The binder covered a surface of a thioredoxin family protein from the Bacteroidota/Chlorobiota group that was formed mostly by loops. One loop presented an arginine, an asparagine and exposed backbone, a neighboring loop presented two prolines and an aspartate, and a small hydrophobic patch lay beside them. Nothing was tested at the bench; all structures and all effects on binding came from computation.

Target sequence: MDVLIIATKDCSHRPILEKKMKEMDVEYTVKYVEDDPETMRKYQIRNSPNLVVNEELVFSPSPDRSLPSDEELKNFINRED

Starting binder, a 91-residue minibinder: SIDVRKIVLEKADEVGLSKEDAEELADMIVKMLEKATGGGEVEDLSDEQLDKIRNMFINYAEEDMIDPEVGKKMKKVIIEVFKIIKKLKNQ

Predicted complex (target, then binder):
Amino acid sequence: MDVLIIATKDCSHRPILEKKMKEMDVEYTVKYVEDDPETMRKYQIRNSPNLVVNEELVFSPSPDRSLPSDEELKNFINRED
Amino acid sequence: SIDVRKIVLEKADEVGLSKEDAEELADMIVKMLEKATGGGEVEDLSDEQLDKIRNMFINYAEEDMIDPEVGKKMKKVIIEVFKIIKKLKNQ
Repeated sequence: MDVLIIATKDCSHRPILEKKMKEMDVEYTVKYVEDDPETMRKYQIRNSPNLVVNEELVFSPSPDRSLPSDEELKNFINRED
Repeated sequence: SIDVRKIVLEKADEVGLSKEDAEELADMIVKMLEKATGGGEVEDLSDEQLDKIRNMFINYAEEDMIDPEVGKKMKKVIIEVFKIIKKLKNQ
């Protein structure tokens, strides 16, 4: 299972998302928008933070939610059997 | 009735927001207003409800968009759109 966070370096929400991954004992990598234009193009990244699980973009922010809920995170991480 | 999508697209064009960004912003604003009205009319929302929704979109444009130029243009559009909506609903 590959978990990737895509965010800006200044993103205030990225550290919160990382804390949630650590609390769930989930291994993850971070790629920064500023350093990785190929990743931005691949997933058509326009905002921050984003969550990619097994190369599928499962979360991007919207005006009514900046981060996924804990229940959503569990579903994204555990939906594979 | 108030044609919110048309207002968003017109203001987005005035500030030079791309067609793709303008359509995305319009979709999000229309969807949020539909949710707030429960399928009713935008004219039924109070000024306070409109201000709350406007502020949610301003925060998104300022904090979550990675291209600061797109964020600035979106913020301008959001401010003008909600000003026009409030003016029209009070006529």

The binder met the target through its second and third helices and the loop after the third. Its acidic residues paired with target R46, its hydrophobic side chains gathered around target P63, and its backbone hydrogen-bonded to target R46 and S48. Each round below altered the best design so far and was compared with it; substitutions always refer to the binder.

Round 1 tested Y60E in helix 3, where the tyrosine hydrogen-bonded to target N47 and lay against S62 and P63. The variant scored far below the starting design and was dropped. No reliable bound arrangement emerged, possibly because a charged carboxylate was a poor cover for the proline surface.

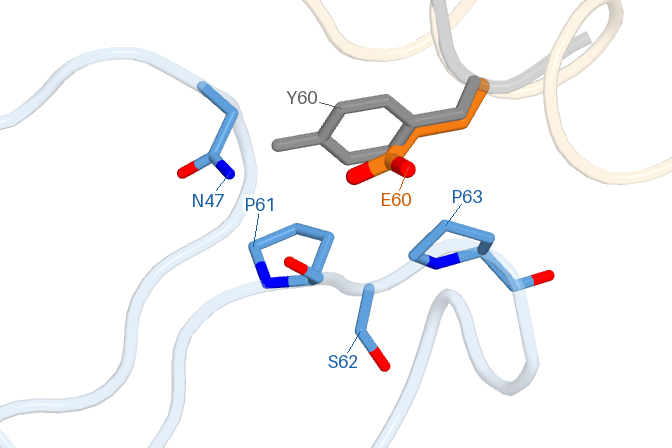
Y60E beside target N47, P61, S62 and P63, with the old side chain in gray, the new one in orange and target residues in blue. Dashes in these pictures mark polar contacts in a single prediction; the text goes by what most predictions agree on, which may be fewer bonds.

Round 2 combined M28H in helix 2 with F57W in helix 3, replacing residues that both rested on target P63. The pair was a poorer predicted binder and was set aside. W57 still touched P63, H28 made no stable contact, and binder M32 shifted from target D64 to P63. Either the polarity of histidine or the bulk of tryptophan could have been responsible.

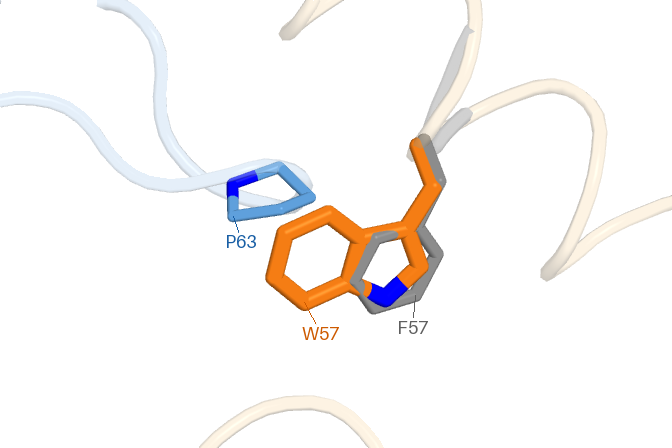
F57W next to target P63.

In round 3, F57L alone replaced the phenylalanine lying against target P63. This substitution was expected to enhance affinity and was carried forward. L57 kept the contact, and binder M32 now reached P63 as well, suggesting that the smaller side chain let its neighbors close around the proline.

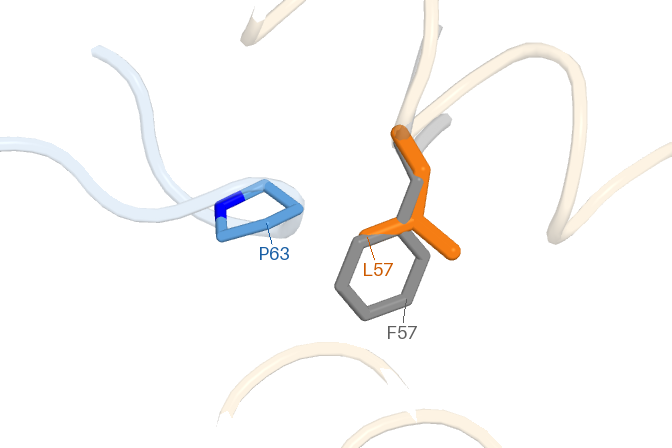
F57L next to target P63.

Round 4 introduced D21F/K35Y in helix 2, where D21 formed a salt bridge with target R46 and K35 one with target D64. The calculation disfavored the pair, which was not retained. F21 lay against R46, Y35 had no lasting contact, and binder M32 left target D64. Aromatic packing apparently did not make up for the lost charge pairs.

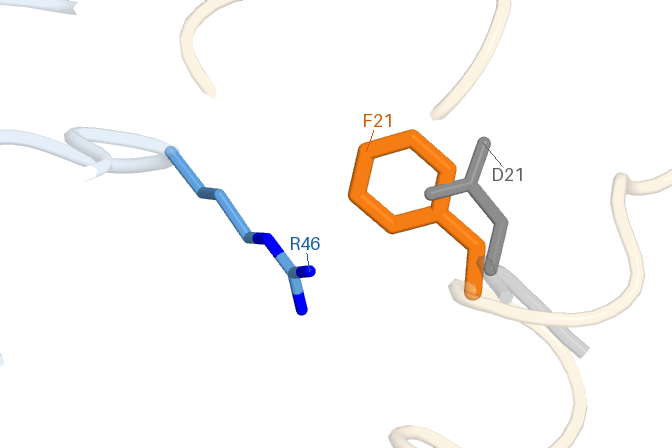
D21F next to target R46.

Round 5 tested D21W/D64I. Binder D21 paired with target R46, while binder D64, in helix 3, touched target P61 and made a backbone hydrogen bond with S48. The variant was a much poorer predicted binder and was discarded. I64 preserved those contacts, but W21 only leaned on R46, and binder M32, Y60 and I66 lost contact with target D64, P61 and M40, respectively. The loosening seemed widespread and could not be assigned to either substitution.

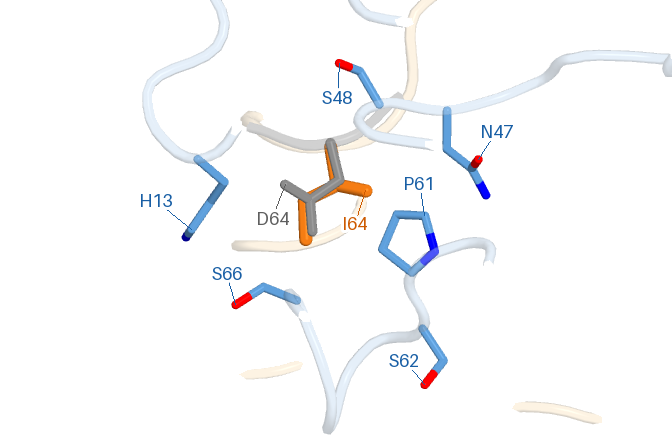
Binder D64I among target H13, N47, S48, P61, S62 and S66.

Round 6 brought I66V/P68K. The loop residue I66 touched target T8, V33, M40, I45, R46 and N47 and bonded to the R46 backbone; P68, in helix 4, had no stable contact. The pair scored above the best design so far and replaced it. V66 kept the backbone bond and a smaller footprint on V33, R46 and N47, while K68 made no persistent contact in this model. Valine may have seated the loop more comfortably, although the lysine's share was unknown.

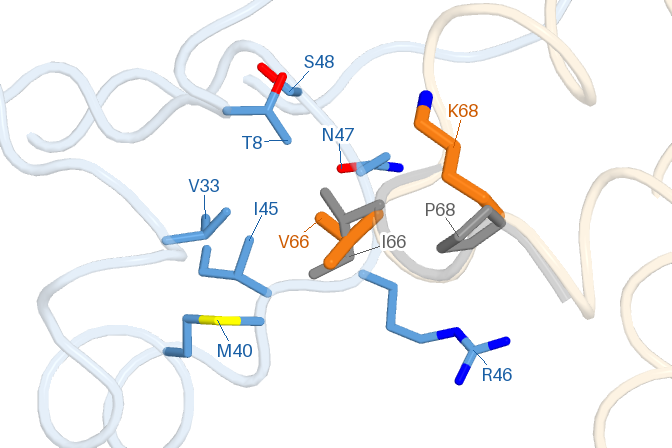
I66V/P68K with target T8, V33, M40 and I45 through S48.

In round 7, E24D/Y60F altered a helix 2 glutamate paired with target R46 and the tyrosine that bonded to target N47 and covered P61, S62 and P63. These substitutions were expected to reduce affinity and were rejected. D24 kept the salt bridge and F60 kept the packing, but the hydrogen bond to N47 disappeared with the hydroxyl. That loss was a plausible cause, though the shorter acid may also have mattered.

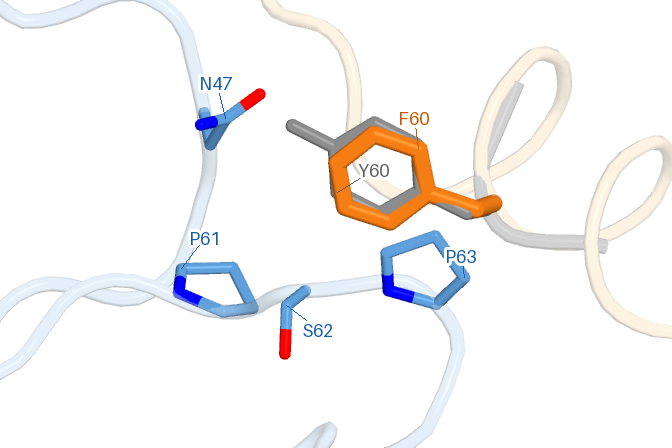
Y60F against target N47, P61, S62 and P63.

Round 8 applied M65A/V66I to the loop, where M65 grazed target R46 and N47, and V66 touched V33, R46 and N47 and bonded to the R46 backbone. The calculation strongly disfavored this variant, and it was dropped. I66 regained target T8, M40 and I45, and binder E20 paired with R46, yet the backbone bond was lost and A65 only brushed R46. Holding the loop backbone in place may have mattered more than wider packing.

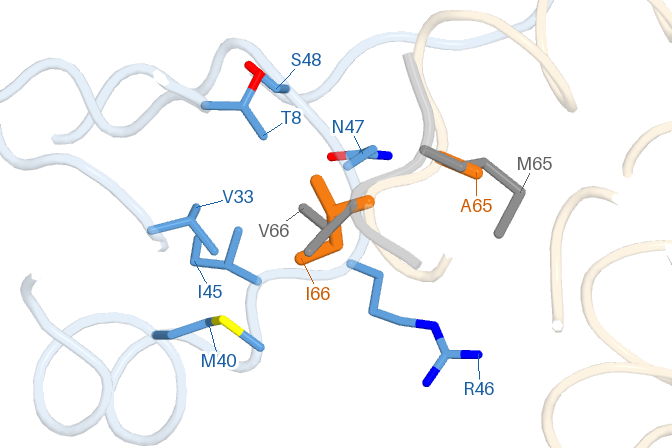
M65A/V66I with target T8, V33, M40 and I45 through S48.

Round 9 tested Y60L at the tyrosine spanning target N47 and P61 through P63. It scored far below the best design so far, so tyrosine stayed. L60 reached only S62 and P63, and although binder E24 added packing against target R46, hydrophobicity alone appeared insufficient without the reach to N47 and P61.

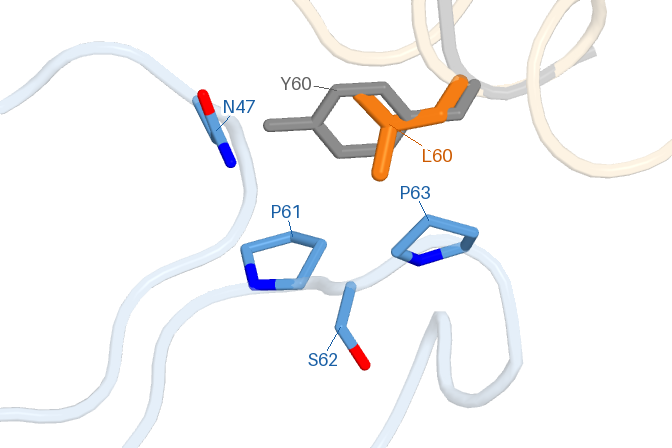
Y60L against target N47, P61, S62 and P63.

Round 10 paired M56L/Y60N in helix 3, changing a methionine resting on target D64 and the tyrosine bonded to target N47. A large reduction in affinity was expected, and neither was kept. L56 merely skimmed P63 and N60 touched only P63, while binder V66 gained target T8. Asparagine could form hydrogen bonds but was probably too short to stand in for tyrosine.

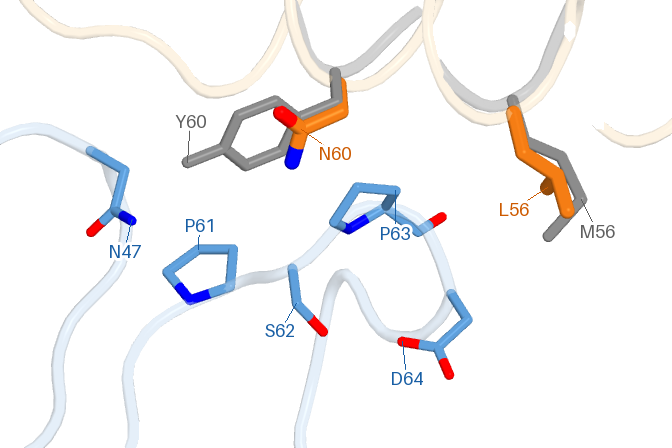
M56L/Y60N with target N47 and P61 through D64.

Round 11 examined D21E/L57I, at residues contacting target R46 and P63, respectively. The variant scored about level with the best design so far, which remained in place. I57 still lay on P63, whereas E21 had no stable contact. The salt bridge from position 21 therefore seemed dispensable, perhaps because binder E24 also served R46.

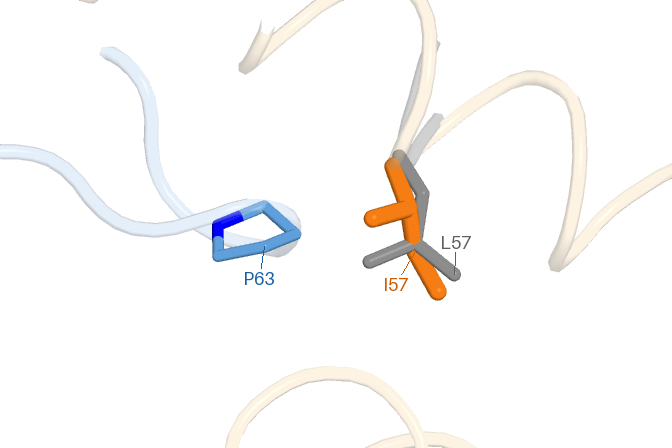
L57I next to target P63.

In round 12, L57F exchanged the leucine on target P63 for the original phenylalanine. The result was a poorer predicted binder, and leucine was retained. F57 touched P63 but binder M32 no longer did, mirroring round 3 and supporting the idea that a ring here crowded out its neighbor.

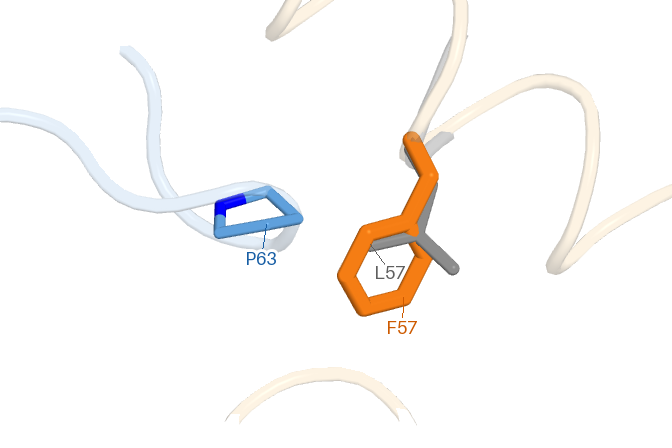
L57F next to target P63.

Round 13 tested E24F/M32R in helix 2, where E24 paired with target R46 and M32 lay across target P63 and D64. The pair was heavily disfavored by the calculation and was abandoned. F24 rested on R46 without a salt bridge, and R32 formed one with D64 but left P63. The new charge pair apparently could not offset losing both the old one and part of the proline's cover.

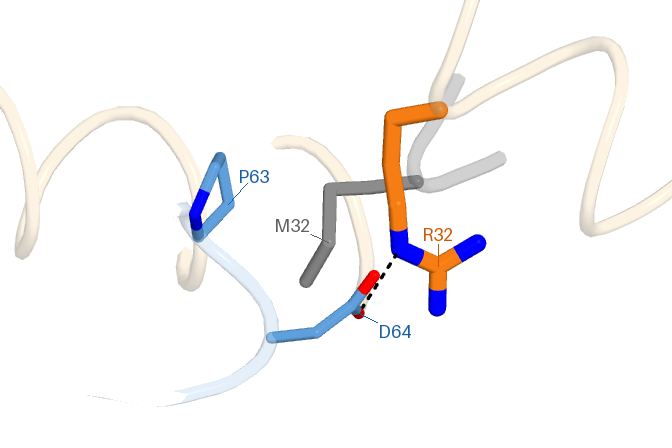
M32R with target P63 and D64.

Round 14 made the single substitution V66H, at the loop residue touching target V33, R46 and N47. It was expected to reduce affinity sharply and was not adopted. H66 kept the backbone bond to R46, reached M40 and hydrogen-bonded to the I45 backbone, and binder E24 added packing on R46. These contacts did not explain the result, although burying a bulky polar ring in a hydrophobic patch may have been costly.

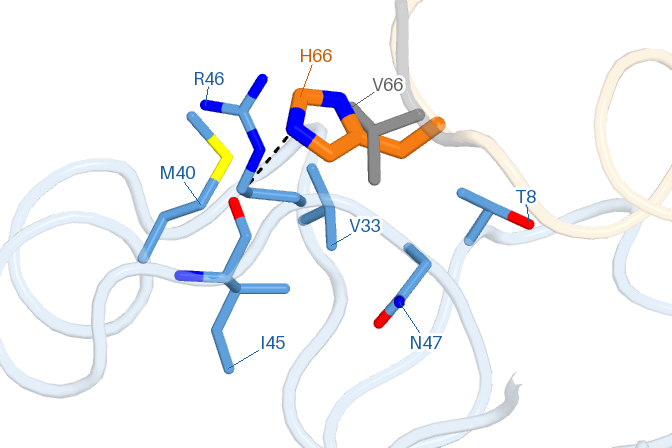
V66H among target T8, V33, M40, I45, R46 and N47.

Round 15 introduced V30I/D64H. V30, in helix 2, had no stable target contact, and binder D64 was held by its backbone bond to target S48. The variant was a better predicted binder and became the best design so far. H64 kept that bond, added hydrogen bonds to the S48 backbone and to S66, and nestled against target H13, P61 and S66; binder V66 also gained target T8. The histidine was the likelier source of the gain, but I30, still without contact, could have acted through the binder's fold.

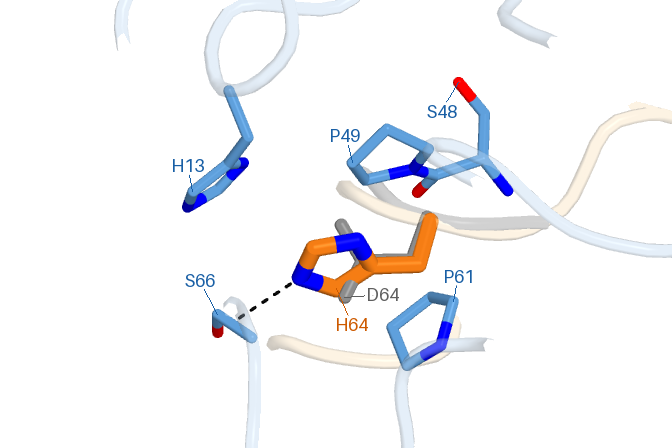
Binder D64H among target H13, S48, P49, P61 and S66.

In round 16, E24D/Y60M changed the glutamate paired with target R46 and the tyrosine bonded to target N47. The pair scored below the best design so far and was left behind. D24 preserved the salt bridge, and M60 spanned N47 and P61 through P63 without the hydrogen bond. As with phenylalanine, keeping the full footprint may have limited the loss.

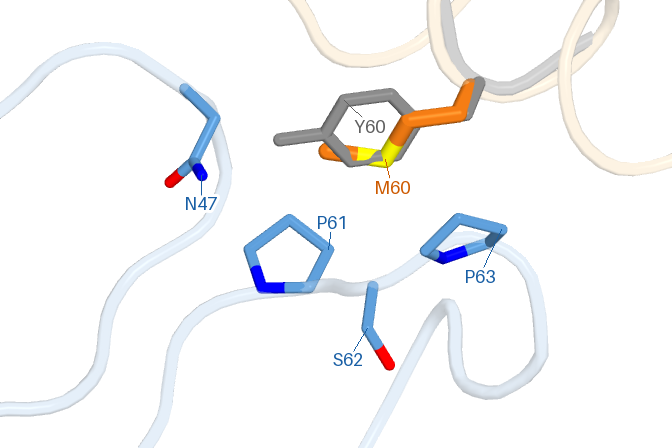
Y60M against target N47, P61, S62 and P63.

Round 17 tested M56R/M65D, replacing one methionine that lay on target D64 and another that grazed target R46 and N47. This was a far poorer predicted binder and was rejected. R56 formed a salt bridge with D64, but D65 only brushed R46 and did not pair with it. The methionines may have supplied packing within the binder that charged side chains could not.

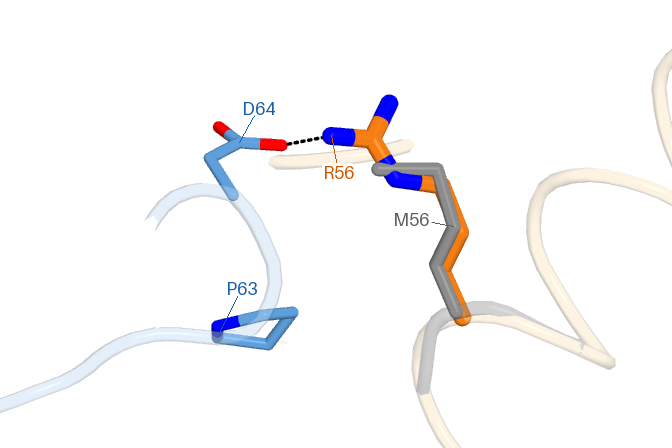
M56R with target P63 and D64.

Round 18 applied Y60V/M65F to the tyrosine covering target N47 and P61 through P63 and the methionine lightly touching R46 and N47. The calculation disfavored the pair by a wide margin, and it was not kept. F65 settled on R46, V60 reached only S62 and P63, and binder M56 gained target P63 as M28 lost it. The shrunken footprint at position 60 resembled that of leucine and may have sufficed to cause the drop.

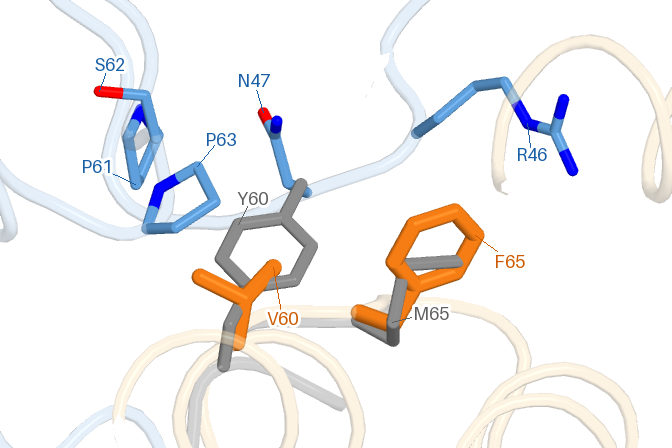
Y60V/M65F with target R46, N47, P61, S62 and P63.

Round 19 combined E63L/V66A. Binder E63, in helix 3, grazed target S12, while V66 touched target T8, V33, M40, R46 and N47. Predicted affinity was essentially unchanged, and the best design so far stood. L63 skimmed H13 and S48, and A66 kept only R46 and N47, including the backbone bond. The hydrophobic patch thus seemed not to need filling, unless the leucine masked a loss.

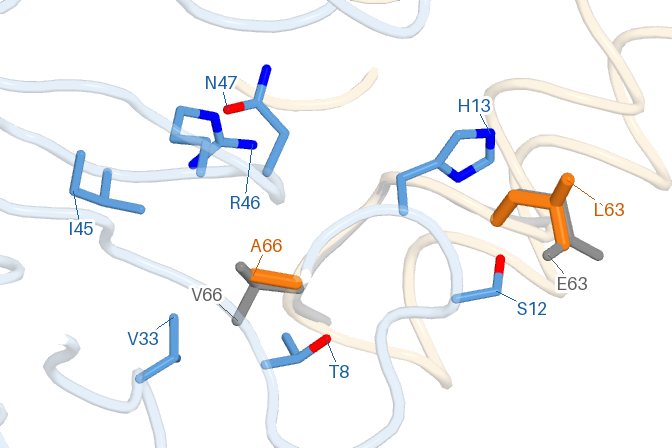
E63L/V66A with target T8, S12, H13, V33, I45, R46 and N47.

The best design overall came from round 15, carried V30I/F57L/D64H/I66V/P68K and scored far above the start. Its interface was predicted with confidence and also included salt bridges from binder E20 to target R46 and from binder K68 to target D10.

Final sequence: SIDVRKIVLEKADEVGLSKEDAEELADMIIKMLEKATGGGEVEDLSDEQLDKIRNMLINYAEEHMVDKEVGKKMKKVIIEVFKIIKKLKNQ

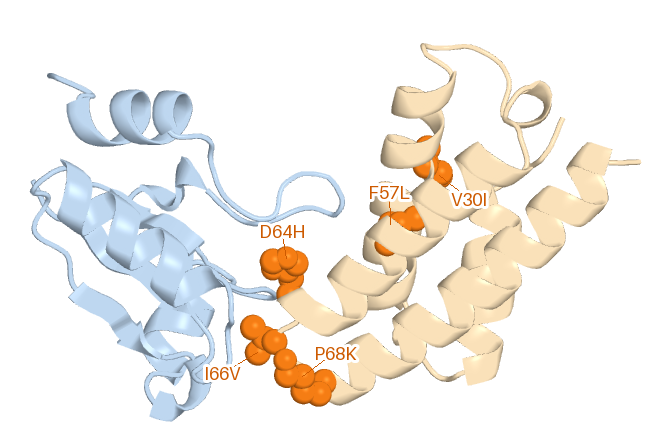
The final complex, with the target in pale blue, the binder in pale orange and side chains differing from the start as orange spheres.

Taken together, the predictions favored a tyrosine at binder position 60, long enough to cover target P61 through P63 while hydrogen-bonding to N47; every variant that replaced it scored lower. Around target P63 they favored an aliphatic residue at 57 rather than an aromatic one, alongside methionines at 28, 32 and 56. The best design engaged the exposed backbone of target R46 and S48 through a small nonpolar residue at 66 and a histidine at 64, whose ring also reached target H13 and S66. It kept acids facing target R46, a lysine at 35 facing target D64, and methionine at 65.

The calculations argued against short or charged residues at 60 and a bulky polar ring at 66. On the weaker evidence of paired substitutions, they also disfavored aromatics in place of the acids near target R46 and charges in place of the interface methionines. Additional contacts did not by themselves make a better predicted binder.